Mutating a minibinder against a nuclear transport factor 2 family protein

The target is a nuclear transport factor 2 family protein from a Thermoplasmatota archaeon.

Target sequence: MQHTTKSETVLMAFERYIDAFNNCDLEEIKRQLNVDVEIQFNGAIASQGRDTIIPDYDSDFKIGKQVEVTRGPVIQDNGETVDVDVTLVATTPGIEVVQLDVVYKYDVSSMTQVRHIIDNVKKLSS

Starting binder: LREREERAEREAEELRRKLEELLGEPGLIPTPIAAIEDDDNYYYWYAYQLPNGSKILLAVDAN

The predicted pose of the binder on its target:
Amino acid sequence: MQHTTKSETVLMAFERYIDAFNNCDLEEIKRQLNVDVEIQFNGAIASQGRDTIIPDYDSDFKIGKQVEVTRGPVIQDNGETVDVDVTLVATTPGIEVVQLDVVYKYDVSSMTQVRHIIDNVKKLSS
Amino acid sequence: LREREERAEREAEELRRKLEELLGEPGLIPTPIAAIEDDDNYYYWYAYQLPNGSKILLAVDAN
Repeated sequence: MQHTTKSETVLMAFERYIDAFNNCDLEEIKRQLNVDVEIQFNGAIASQGRDTIIPDYDSDFKIGKQVEVTRGPVIQDNGETVDVDVTLVATTPGIEVVQLDVVYKYDVSSMTQVRHIIDNVKKLSS
Repeated sequence: LREREERAEREAEELRRKLEELLGEPGLIPTPIAAIEDDDNYYYWYAYQLPNGSKILLAVDAN
């Protein structure tokens, strides 16, 4: 019998989240987000609350934004939370390509993302 | 610094028009929310607020 670890479970959820983003699957995004999710940008809270943030995903979908993991995921088990540490390249066709570092903090008991910590935004030449 | 901010405002305005065309929706409101410095480049992180209150975040050149 194969046992799936906490870290493996979170990694599988994160892979579903990335696939959901790239397939404009707003319902899976909703399932992944904690109701009280926080988006932090450069050490400051930029947005708070799933209901506030979900329309932002829909708008990103409308402009065709796509994301690719280019570093990691690196998993850090913190007990009650598990961190997924990545570098993403976000492409908005005809508009821009950016690179950013993100830590996604999962709450293990609910298996939802409670915090996105975004740093090191870099605009890439296209 | 003020020169960079002015360049970013011009670029953000051009990007606003492109976004409105892409979305088929007028009335986007651009707001700079952070300055970002990379080795050779300077950007502003802009929030483009749609009429429904949602935001699109884009990096705007200030070089």

Every structure here is computed rather than measured, as is every verdict on whether binding rises, falls or holds.

Would I56E change how the binder holds the target, compared with the starting design, our first reference? Yes, predicted binding is far weaker. Ile56, on the binder's third strand, packs against Ser59 and Ile63 of a target helix. With glutamate there, no reliable complex emerges, plausibly because a charge is costly to bury against Ile63.

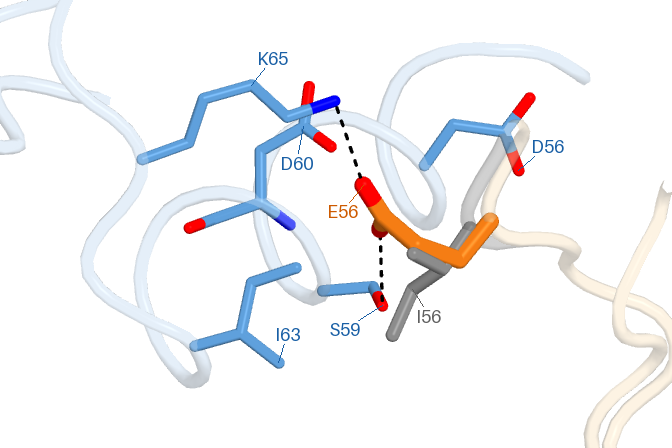
I56E near the target's Ser59, Asp60 and Ile63, with the old side chain gray, the new one orange and target residues blue. Each close-up shows one of several predicted models, with close polar atoms joined by dashes; the text counts only contacts that most of the models share.

How should L19T/I56L rank against the reference? Below it in predicted binding. Leu56 keeps the contacts of isoleucine, and Thr19, on the binder's helix, only grazes the target's Ile63 and Ile95, as leucine did. Elsewhere, the binder's Leu22 gains Ile95 while its Asp38 stops packing on the target's Lys122. These shifts don't clearly explain the drop.

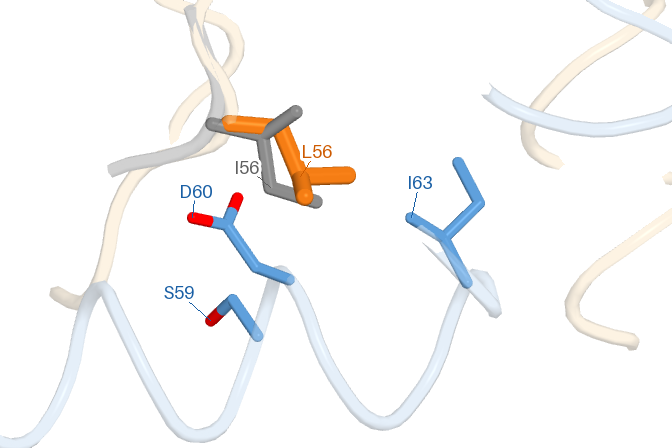
I56L beside the target's Ser59, Asp60 and Ile63.

Which way does L15V/V60N shift affinity? Downward, by prediction. Shortening the helix residue Leu15 to valine leaves it barely reaching the target's Ile95, although the binder's Leu19 now settles against Ile63 and Ile95. Position 60 only brushes the target's Lys123 either way, but asparagine suits a strand less well than valine, so either mutation could be responsible.

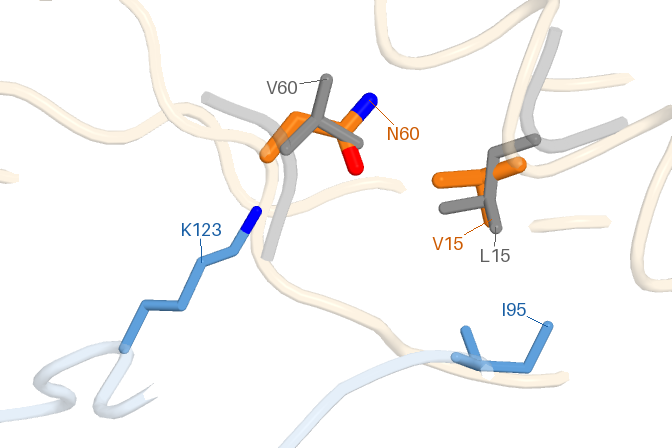
L15V and V60N with the target's Ile95 and Lys123.

Is L19F/A59F predicted to bind more strongly? No, it appears far weaker, with no dependable placement on the target. The binder's Ala59 makes backbone hydrogen bonds to the target's Glu96 and Lys123, and a large ring could crowd that close pairing. Phe19 may also be too bulky for the helix face.

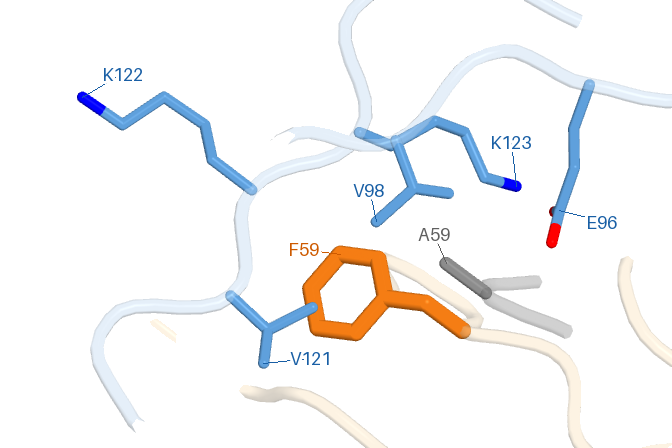
A59F among the target's Glu96, Val98, Val121 and Lys123.

Would L19F/S54A bind any differently from the reference? Yes, far more weakly in the prediction, and the pose is again uncertain. Ser54, on the third strand, rests on the target's Pro55 and hydrogen-bonds to its Ser59, and alanine lacks the hydroxyl. Phe19 is shared with the previous step, which makes it a suspect, though it has not been tested alone.

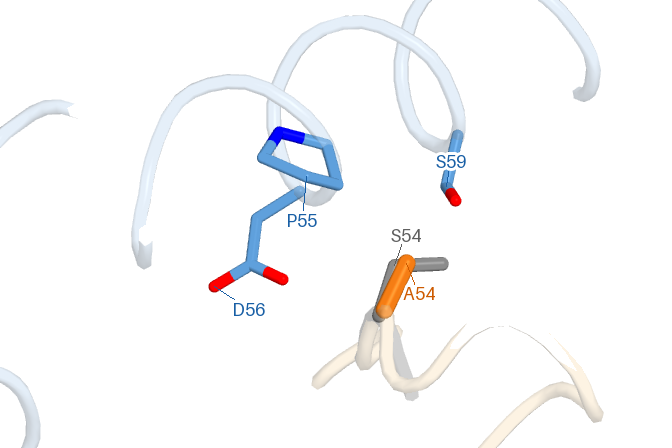
S54A next to the target's Pro55, Asp56 and Ser59.

Where should Y43K rank? Below the reference in computed binding. Tyr43, on the second strand, lies against the target's Lys123 and hydrogen-bonds to its backbone. Lysine keeps no lasting contact, perhaps repelled by Lys122 and Lys123. The binder's Leu15, Ile36 and Asp38 also lose packing, while its Tyr42 and Lys55 gain some.

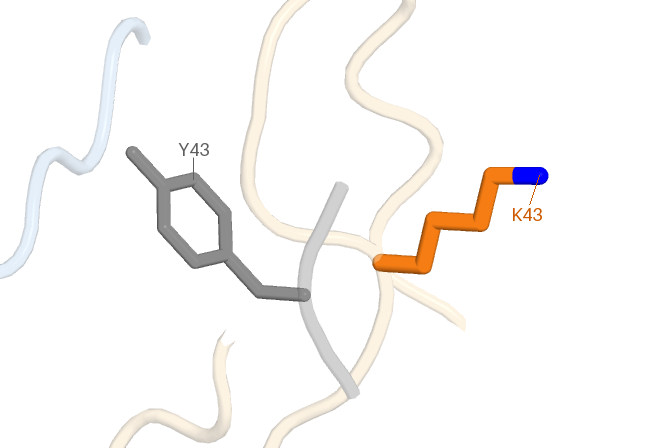
Y43K with the old binder laid onto the new pose, and no target residue near enough to draw.

In which direction does L23M/W45Y move affinity? Sharply downward, the prediction says, and no trustworthy pose remains. Leu23 on the binder's helix covers the target's Ile63, while Trp45 on the second strand spans its Phe41 and Val121. A more flexible chain and a smaller ring may together loosen both hydrophobic patches.

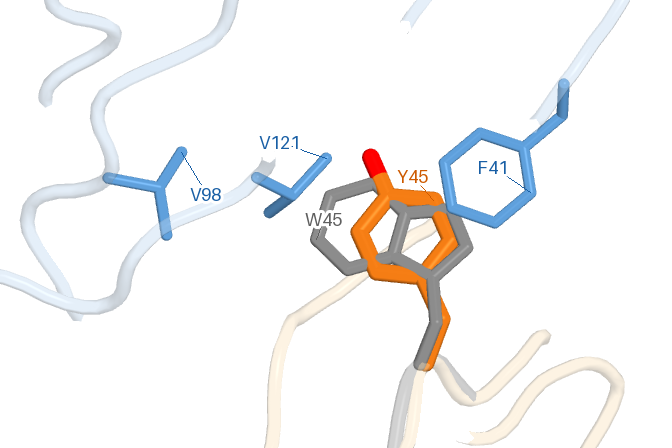
W45Y with the target's Phe41, Val98 and Val121.

Is L15W predicted to strengthen binding? No, it appears to weaken it. Leu15 fits against Ile95 of the target, whereas the tryptophan variant cannot be placed with confidence. The ring may be too large for this spot.

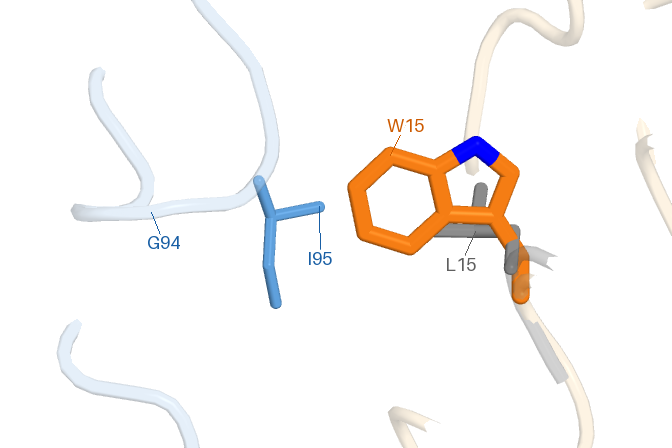
L15W beside the target's Gly94 and Ile95.

Would A59V make a difference? Yes, predicted binding is stronger, and this variant becomes the reference. Valine keeps the backbone hydrogen bonds to the target's Glu96 and Lys123 and adds packing on its Val98. A small branched side chain suits a strand and seems to fill space that alanine left open. The gain comes even though the binder's Leu15 and Asp38 stop packing on Ile95 and Lys122.

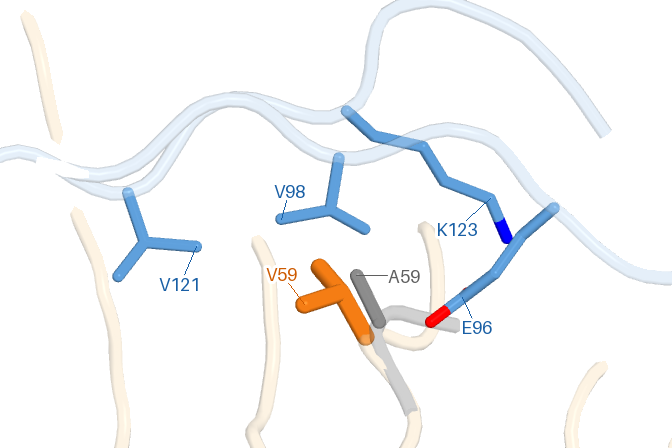
A59V facing the target's Glu96, Val98, Val121 and Lys123.

How should L50I/V59I rank against the new reference? Lower in predicted binding. Position 50, on the second strand, hardly meets the target's Ser59 in either form. Ile59 keeps valine's contacts and also reaches the target's Val121, so the contacts don't account for the loss. The site may be overfilled, or Ile50 may disturb the binder's fold.

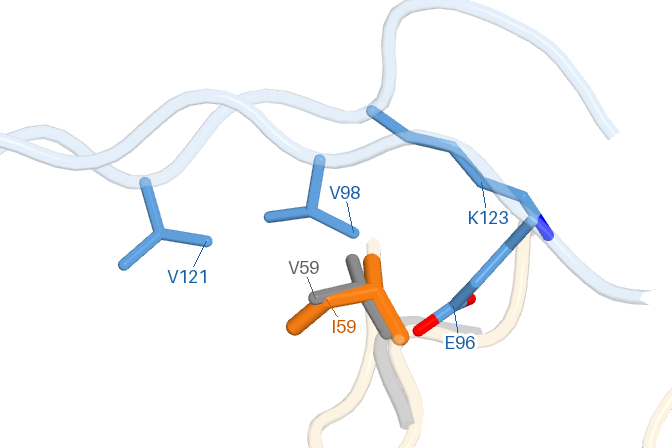
V59I with the target's Glu96, Val98, Val121 and Lys123.

Which way does I36S/Y43D push affinity? Far down, as computed. Ile36, on the first strand, packs on the target's Val121, and serine here finds no stable partner. Asp43 hydrogen-bonds to the backbone of the target's Lys123 but gives up tyrosine's packing on Lys122 and Lys123. A new salt bridge from the binder's Glu11 to Lys123 apparently cannot make up for the lost surface.

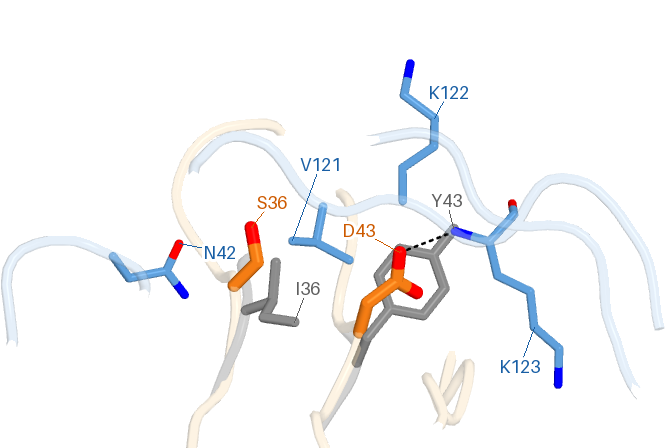
Y43D and I36S near the target's Asn42, Val121, Lys122 and Lys123.

Is L19M/V59A predicted to bind more tightly? No, it appears weaker. Met19 touches the target's Ile63 and Ile95, just as Leu19 does in the current reference. Returning to Ala59 preserves the backbone bonds but drops the contact with the target's Val98. That matches the earlier benefit of valine, though methionine may contribute too.

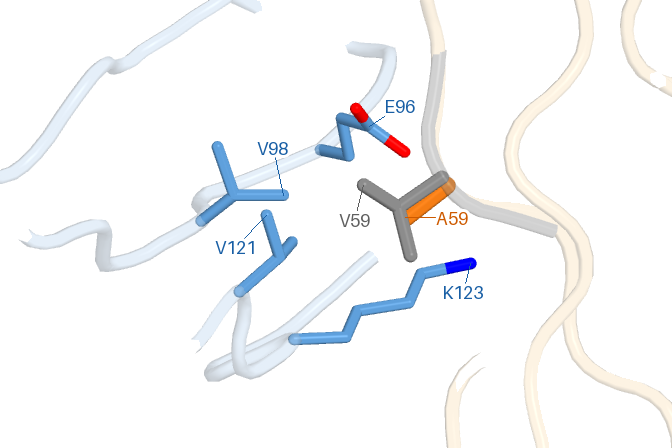
V59A opposite the target's Glu96, Val98, Val121 and Lys123.

Would S54N/L57M alter binding? Yes, the prediction is much weaker. Asn54 loses serine's hydrogen bond to the target's Ser59 and only skims that helix. Further along the third strand, Leu57 packs on the target's Phe41, while methionine leaves that ring and just grazes Lys65. Either loss could matter.

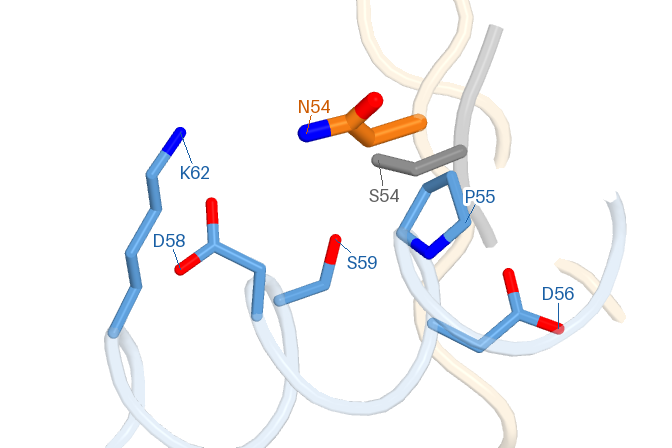
S54N by the target's Pro55, Asp56, Asp58 and Ser59.

Where does K55R/L58F rank? Far below the reference in modelled binding. On the third strand, Arg55 keeps the backbone bond to the target's Asp56 but trades lysine's salt bridge with it for a hydrogen bond to Ser47. Phe58 retains leucine's packing on the target's Ile95 and Glu96 and extends to Ile63 and Thr92. The lost charge pair or crowding by the ring may outweigh that added contact.

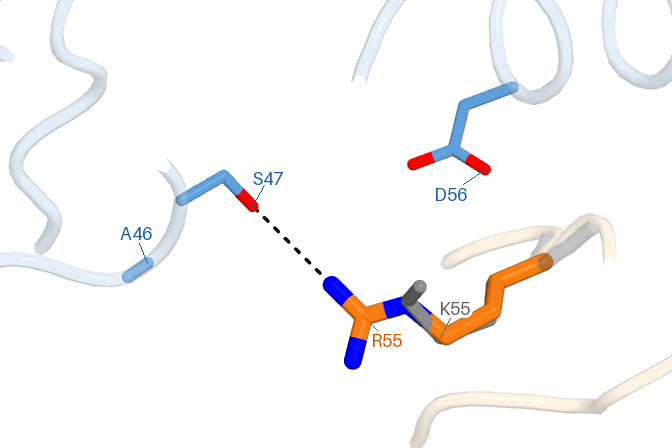
K55R with the target's Ala46, Ser47 and Asp56.

Which way does W45Y alone shift affinity? Downward, according to the prediction. Tyr45 still meets the target's Val121 and also touches Phe41, but the binder's Ile36 comes off Val121. Tryptophan's broader ring may support the neighboring packing better.

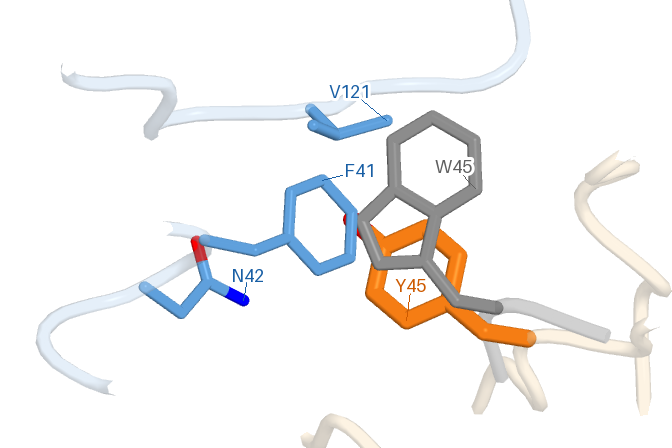
W45Y near the target's Phe41, Asn42 and Val121.

Is I36S/L58G predicted to bind more strongly? Yes, it appears to, and it takes over as the reference. Ser36 exchanges packing on the target's Val121 for a hydrogen bond to that residue's backbone. The binder's Ala35 gains a backbone bond to the target's Asn42, and Trp45 packs there too. Gly58 gives up leucine's hold on Ile95 and Glu96, while the binder's Leu22 moves onto Ile95. Lost along the way are Lys18 against Ile95, Leu57 against Phe41 and Val59's backbone bond to Lys123.

Removing bulk at 58 may let the binder reseat itself. Ser36 made no such bond alongside Asp43, so its role seems to depend on context, and neither mutation can be credited alone.

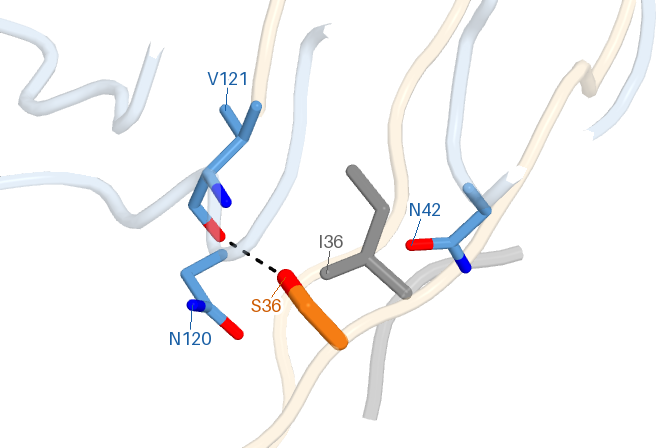
I36S beside the target's Asn42, Asn120 and Val121.

Would L22R/D61N bind differently from this reference? Yes, more strongly by prediction, so both mutations are kept. Arg22 preserves leucine's packing on the target's Ile63 and Ile95 and adds hydrogen bonds to the backbone of Ile63 and Pro93. The binder's Lys18 and Leu19 also gain packing on Ile95 and Ile63, respectively. Position 61, on the third strand, barely meets the target's Lys123 before or after. Arginine, with its greasy stem and polar tip, is the likelier cause, though it was not tested separately.

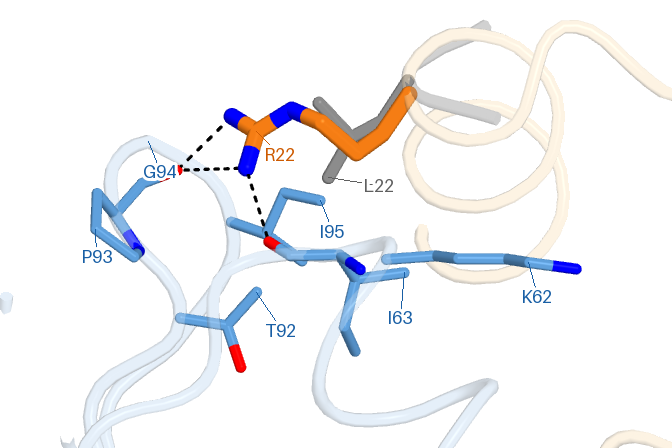
L22R with the target's Ile63, Pro93, Gly94 and Ile95.

The best design overall carries L22R/I36S/L58G/A59V/D61N. It is predicted to bind far better than the start, with a confidently modelled interface.

Final binder: LREREERAEREAEELRRKLEERLGEPGLIPTPIAASEDDDNYYYWYAYQLPNGSKILGVVNAN

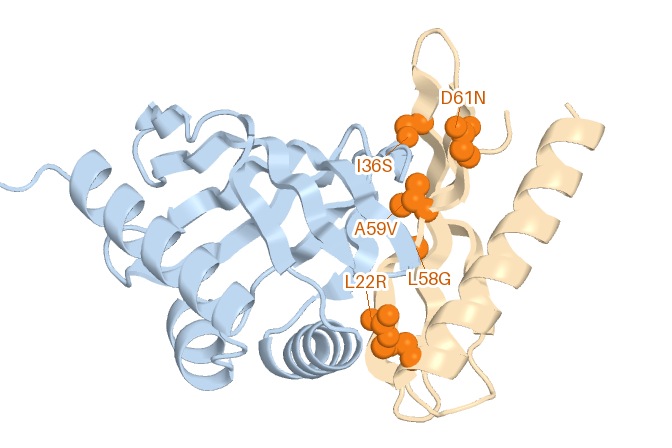
The final complex, with the target pale blue, the binder pale orange and side chains that differ from the start as orange spheres.

The predictions favor a binder that covers the target's Ile63 and Ile95 with medium-sized aliphatic side chains: leucines at binder positions 15, 19 and 23 and isoleucine at 56. Arginine at 22 can join that packing while bonding to the target's backbone. The third strand should keep its backbone bonds to the target's Asp56 and Glu96, with Ser54 bonding to Ser59, Lys55 retained, Leu57 against Phe41 and valine at 59 reaching Val98. Nearby, the models prefer Trp45 over the target's Phe41 and Val121, Tyr43 along Lys122 and Lys123, and Ser36 at the backbone of Val121 when paired with Gly58.

They argue against a charge at 56 or 43, tryptophan at 15 and tyrosine at 45. Phenylalanine at 19, 58 or 59 also looks risky, though it only appeared in double mutants. Throughout, a close fit seems to count for more than simply touching more of the target.